User: What chemical problem does this site on the HMA domain-containing protein pose for a nanobody?

Expert: The site spans a helical face and a neighbouring strand, and is rich in acidic and other polar side chains. A binder must displace their water and offer partners in return. All structures and outcomes here are computed, not measured.

Target: MLSFLKKSKSANNEIIKLKISGMHCNSCSLNIENELEDLPGVVEANVHYAKSEATINFDPEKVKPAKIKSVIEKLGYQV

Starting nanobody: QVQLQESGGGLVQPGGSLRLSCAASGTSYYIDRGGWYRQAPGKERELVASIHSDGTTNYAESVEGRFTISRDNVKNTLYLQMNSLKPEDTAMYYCRDRETKSWGQGTQVTVSS

Numbering runs sequentially along each chain, not by an antibody scheme. Each variant is compared with the parent sequence, the best design so far.

User: Would T56→H in the binder's CDR2 hurt binding?

Expert: No, it should help, actually. Threonine hydrogen-bonds to target N46. Histidine keeps that bond and also rests against target H48, so its ring probably covers more of the strand. Binder D54 gains a bond to target N46, and binder R98 a salt bridge to target E37. H56 enters the parent sequence.

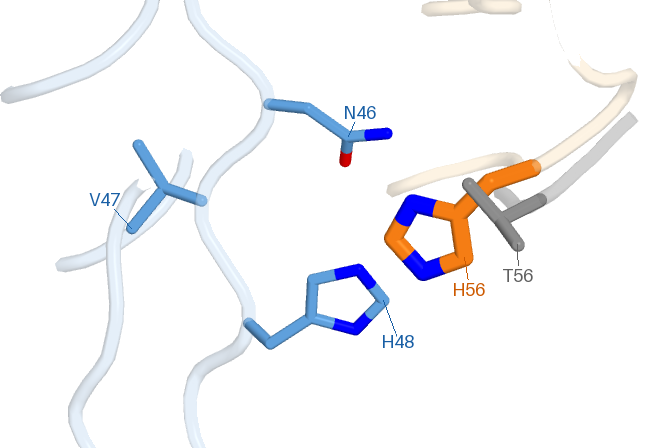
T56→H beside target N46, V47 and H48, with the old side chain gray, the new one orange and target residues blue. The close-ups each come from a single predicted structure, whose polar contacts are dashed; some don't hold up in repeat predictions, and the text doesn't count them.

User: Do R96→K and K101→H in CDR3 damage the interface?

Expert: No, binding likely holds. Lysine preserves arginine's salt bridge to target D38, suggesting that either positive group serves. Binder H101 only grazes target E37, whose backbone K101 hydrogen-bonds to. Neither substitution is kept.

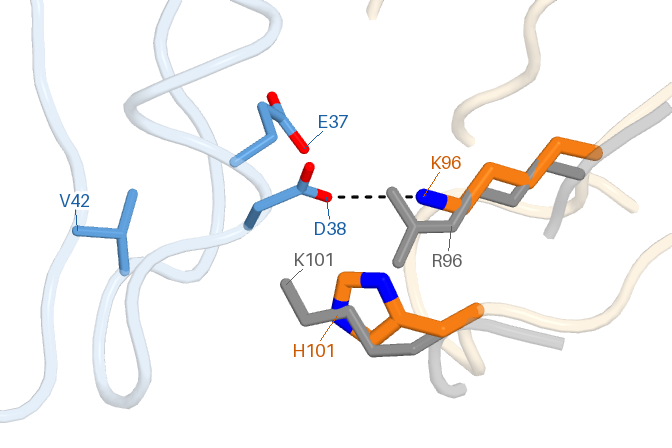
R96→K and K101→H near target E37, D38 and V42.

User: Does S53→R in CDR2 weaken binding?

Expert: Yes, it is predicted to, severely. Serine hydrogen-bonds to target E44 through both backbone and side chain, whereas the variant has no reliable bound arrangement. Arginine suits glutamate in charge, but may be too long for such a close fit. S53 stays.

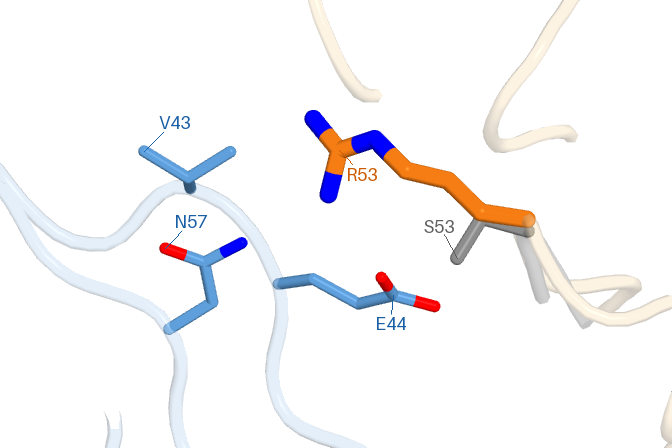
S53→R laid onto the parent's pose, near target V43, E44 and N57.

User: What is the expected affinity change for Y59→L in CDR2?

Expert: None to speak of. Tyrosine only brushes target N26 and L30, and leucine is similarly peripheral, so the ring seems to contribute little. Binder K101 loses its bond to the target backbone at no evident cost. The parent sequence stands.

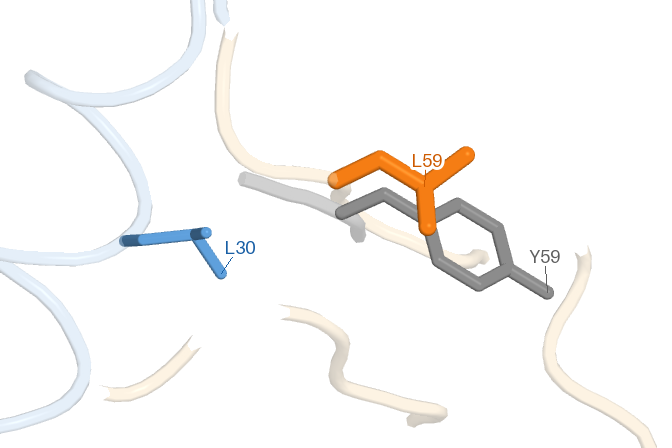
Y59→L beside target L30.

User: Do R33→H in CDR1, S53→R and R98→W together give the target a stronger partner?

Expert: No, a much weaker one is predicted, and no dependable complex emerges. In the parent, binder R33 forms a salt bridge with target E37, bonds to the V43 backbone and lies against E44. Binder R98 pairs with target E33 and E37. S53→R is highly damaging alone, so this says little about the other substitutions. None is kept.

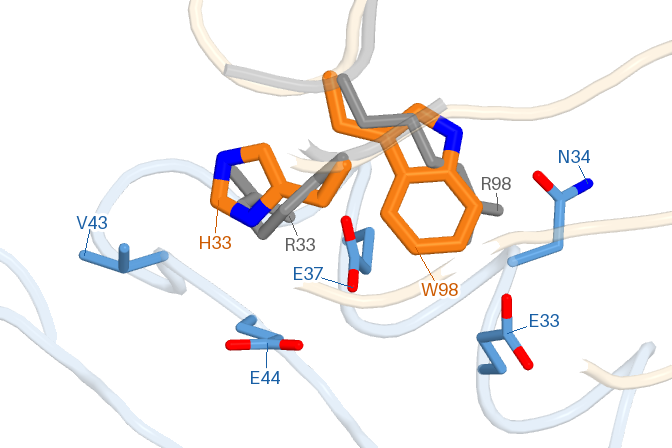
R98→W and R33→H laid onto the parent's pose, near target E33, N34, E37, V43 and E44.

User: Would Y29→I in CDR1 hurt the binder's grip?

Expert: No, likely no real effect. Tyrosine leans on F4 near the target's N-terminus, while isoleucine finds no lasting contact. That aromatic pairing appears dispensable, though the parent retains it.

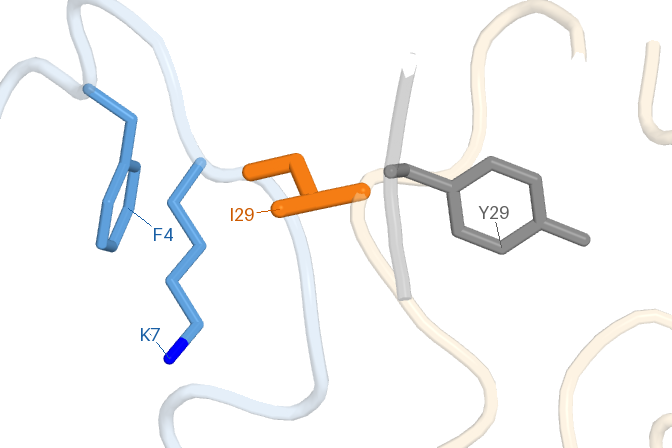
Y29→I near target F4 and K7.

User: Is the interface damaged by R96→K with R98→W?

Expert: No, binding likely benefits. Binder K96 keeps the salt bridge to target D38. W98 trades arginine's salt bridges for packing against target E37, perhaps covering its hydrocarbon stem. Binder H52 gains a bond to the target's A45 backbone, and binder E61 meets target C25. R96→K looks neutral in its earlier pairing, which hints at tryptophan without isolating it. Both join the parent sequence.

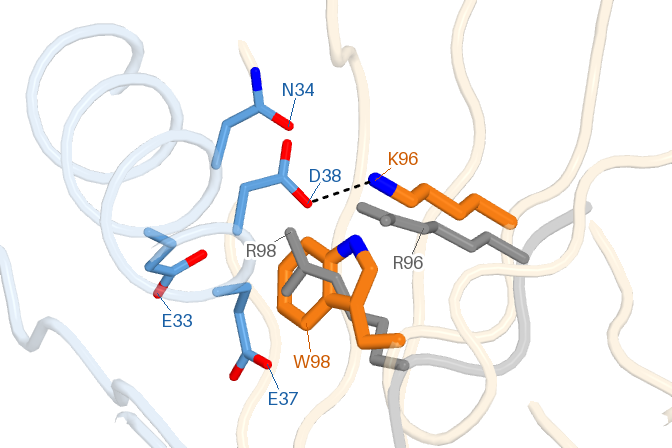
R98→W and R96→K near target E33, N34, E37 and D38.

User: Does combining R33→H with S53→R weaken binding?

Expert: Yes, drastically, by the prediction. The parent's hold on target E37, V43 and E44 gives way to no convincing placement. Arginine at binder position 53 could again explain everything, leaving H33 unjudged. Both are dropped.

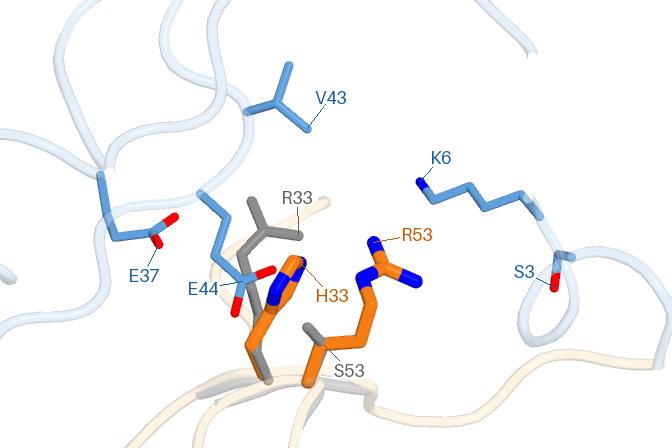
R33→H and S53→R laid onto the parent's pose, near target S3, K6, E37, V43 and E44.

User: What affinity change is expected from R33→Y with K96→L?

Expert: A large decrease, with no trustworthy complex. These remove the positive charges facing target E37 and D38, and leucine cannot even hydrogen-bond. Lost charge pairing or tyrosine's bulk may be responsible, but the effects cannot be separated. The parent is unchanged.

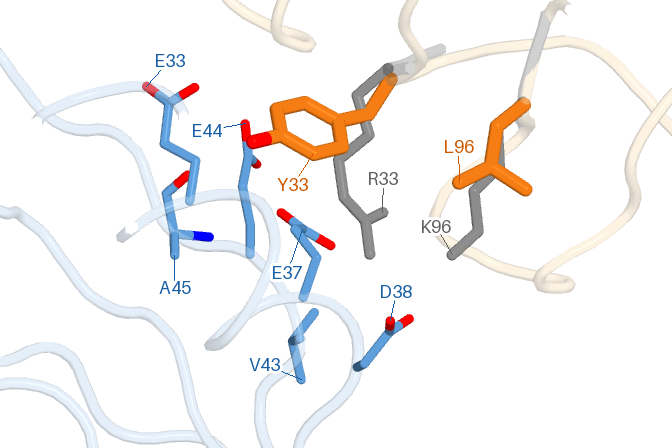
R33→Y and K96→L laid onto the parent's pose, near target E33, E37, D38 and E44.

User: Does S53→K make a stronger partner?

Expert: No, a far weaker one in the model. Lysine forms a salt bridge with target E44, but serine's hydrogen bonds disappear. Although binder H56 and N58 gain contacts, binder Y37 loses target N34 and binder H52 stops packing against target E33. The longer side chain plausibly shifts the whole fit, so serine remains.

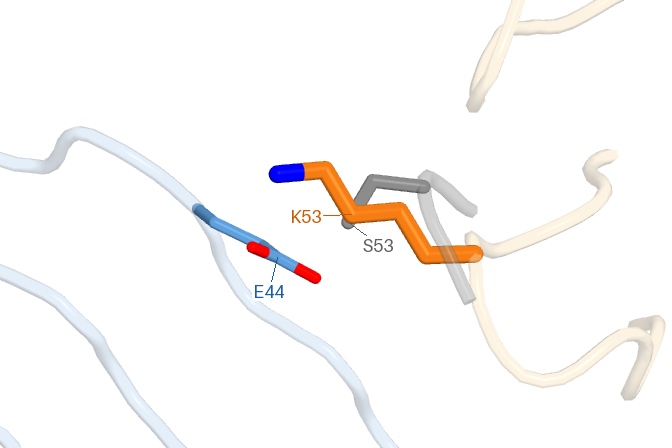
S53→K beside target E44.

User: Would R33→H, together with E99→G and K101→H in CDR3, hurt binding?

Expert: No, they should improve it. Binder H33 replaces the salt bridge to target E37 with a hydrogen bond and keeps the V43 and E44 contacts, so a full charge seems unnecessary. Position 99 has no persistent target contact either way, and H101 skims target E37 and D38. Binder E61 gains a bond to the target's N26 backbone. Removing E99 might ease repulsion from this acidic surface, but no substitution can be credited alone. All three enter the parent sequence.

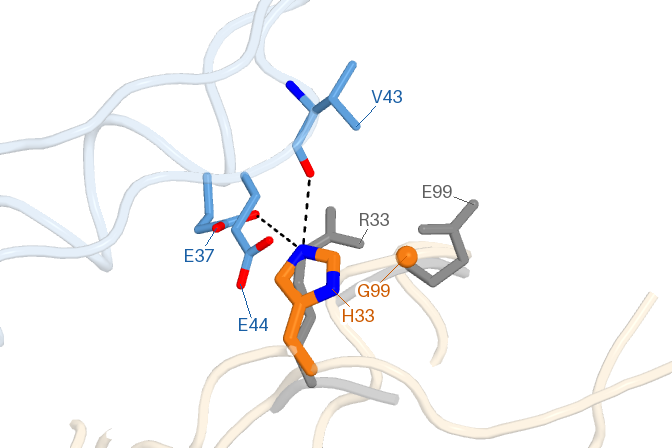
R33→H and E99→G with target E37, V43 and E44.

User: Does S50→K in CDR2 damage the interface?

Expert: Yes, binding likely suffers badly. Serine hydrogen-bonds to target E33, while lysine reaches L30 and forms salt bridges with E33 and E37. Despite further new contacts nearby, binder H33 loses its bond to the target's V43 backbone, and binder Y37 and E61 lose packing. Making room for lysine probably disturbs its neighbours. S50 stays.

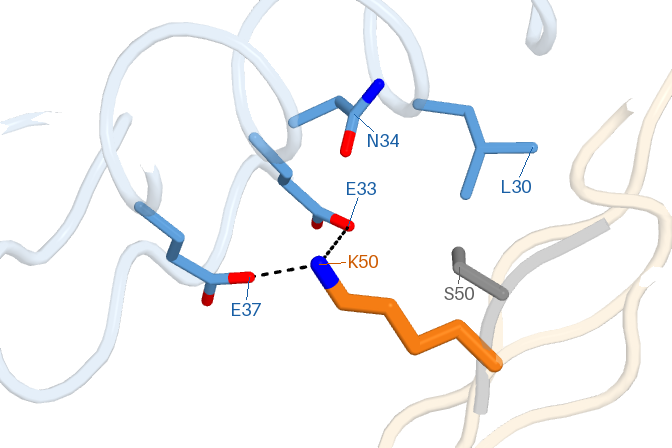
S50→K among target L30, E33, N34 and E37.

User: Do S53→I, N58→S and K96→E weaken binding?

Expert: Yes, a steep loss is predicted, with no settled binding mode. Isoleucine lacks serine's hydroxyl for target E44. In CDR2, serine may be too short to replace N58, which touches target L30 and bonds to E33 and the V47 backbone. Binder E96 would face the like charge of target D38. Any of these could contribute, and none is kept.

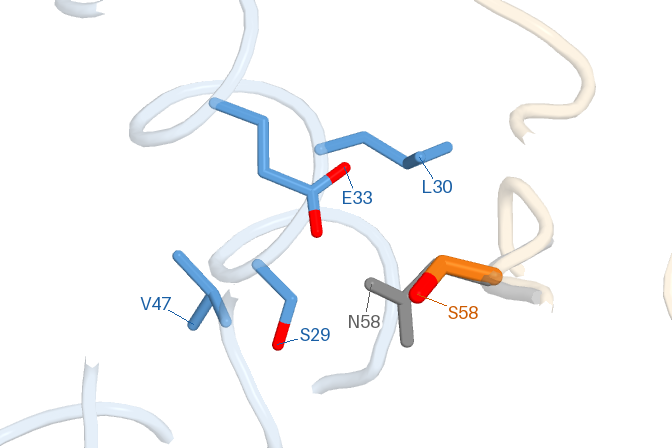
N58→S laid onto the parent's pose, near target S29, L30, E33 and V47.

User: What is the expected affinity change for H33→R with H52→L and S53→E in CDR2?

Expert: A large decrease, and the binder's placement is uncertain. R33 works in earlier parents, so the others are likelier causes. Binder H52 hydrogen-bonds to target E33 and packs against E33 and N46; leucine cannot supply that bond. Binder E53 would put a negative charge beside target E44. The parent stands.

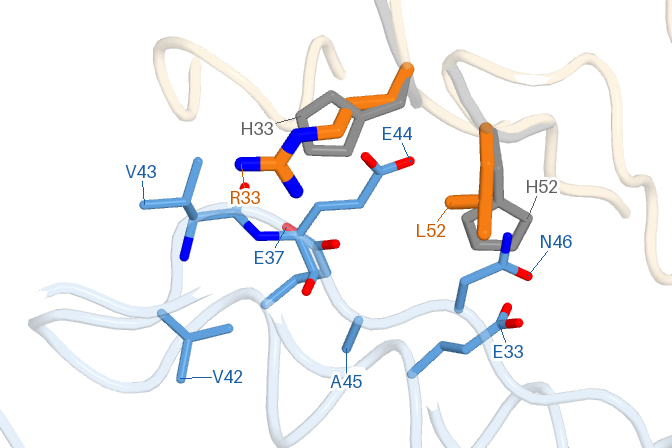
H52→L and H33→R laid onto the parent's pose, near target E33, E37, E44 and N46.

User: Does H56→G give the target a stronger partner?

Expert: No, a weaker one is expected. Glycine gives up histidine's bond to target N46 and its packing against N46 and H48. Binder E61 also loses contacts with target N26 and S27, suggesting that the ring helps seat the wider interface. H56 is retained.

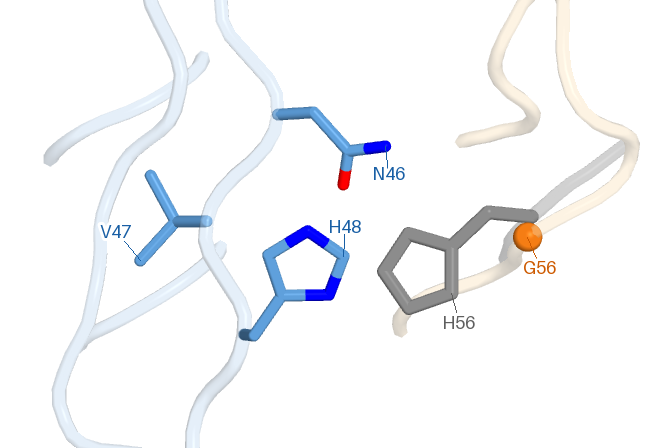
H56→G beside target N46, V47 and H48.

User: Would H33→Y with H52→F hurt binding?

Expert: Yes, they are predicted to hurt greatly, leaving no credible complex. Phenylalanine cannot reproduce binder H52's hydrogen bond to target E33, and tyrosine may fit poorly where binder H33 meets target E37 and V43. Neither is isolated or kept.

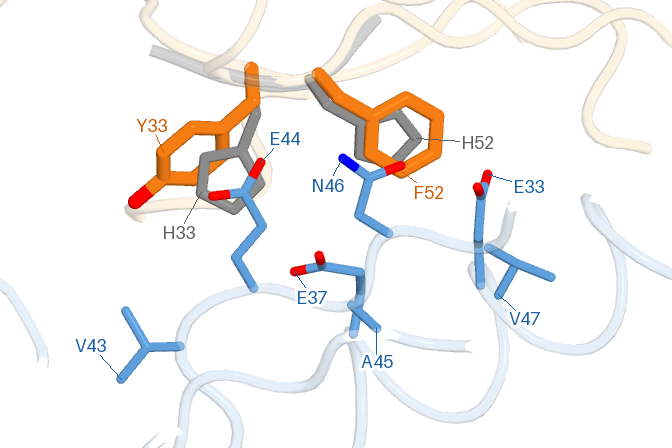
H52→F and H33→Y laid onto the parent's pose, near target E33, E37, V43 and N46.

User: Which design is best overall?

Expert: The one carrying R33→H, T56→H, R96→K, R98→W, E99→G and K101→H. It is predicted to bind far better than the start, with a confidently modelled interface.

Final nanobody: QVQLQESGGGLVQPGGSLRLSCAASGTSYYIDHGGWYRQAPGKERELVASIHSDGHTNYAESVEGRFTISRDNVKNTLYLQMNSLKPEDTAMYYCKDWGTHSWGQGTQVTVSS

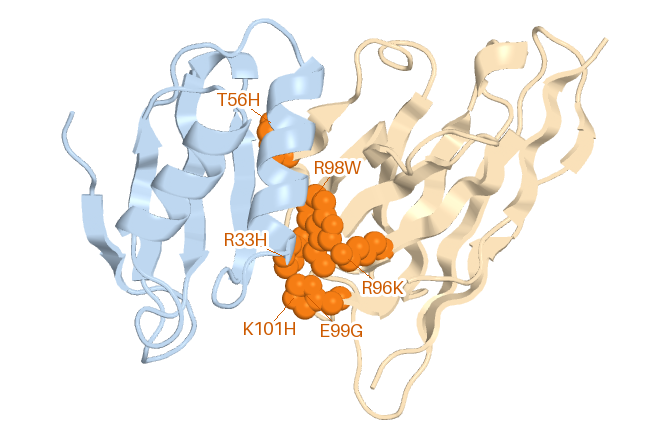
The final complex, with the target pale blue, the binder pale orange and side chains that differ from the start as orange spheres.

User: What does this target want from a binder?

Expert: The predictions favor a close, polar fit through CDR2: small serines at binder positions 50 and 53 for target E33 and E44, and histidine at 56 for target N46 and H48. Binder H52 and N58 also bond to target E33, though neither is varied alone.

The favored design presents H33 and W98 to target E37, and a positive side chain at 96 to target D38. From the framework, Y37 and L47 cover target N34 and L30, while E61 and E64 engage the region around target N26. Binder positions 29 and 59 look more tolerant.

The predictions argue against stripping the side chain from 56 and, less decisively, against combinations that put tyrosine at 33 or remove the polar groups at 52 or 96. Above all, they disfavor long positive side chains at 50 and 53, where even a new salt bridge does not make up for the lost fit.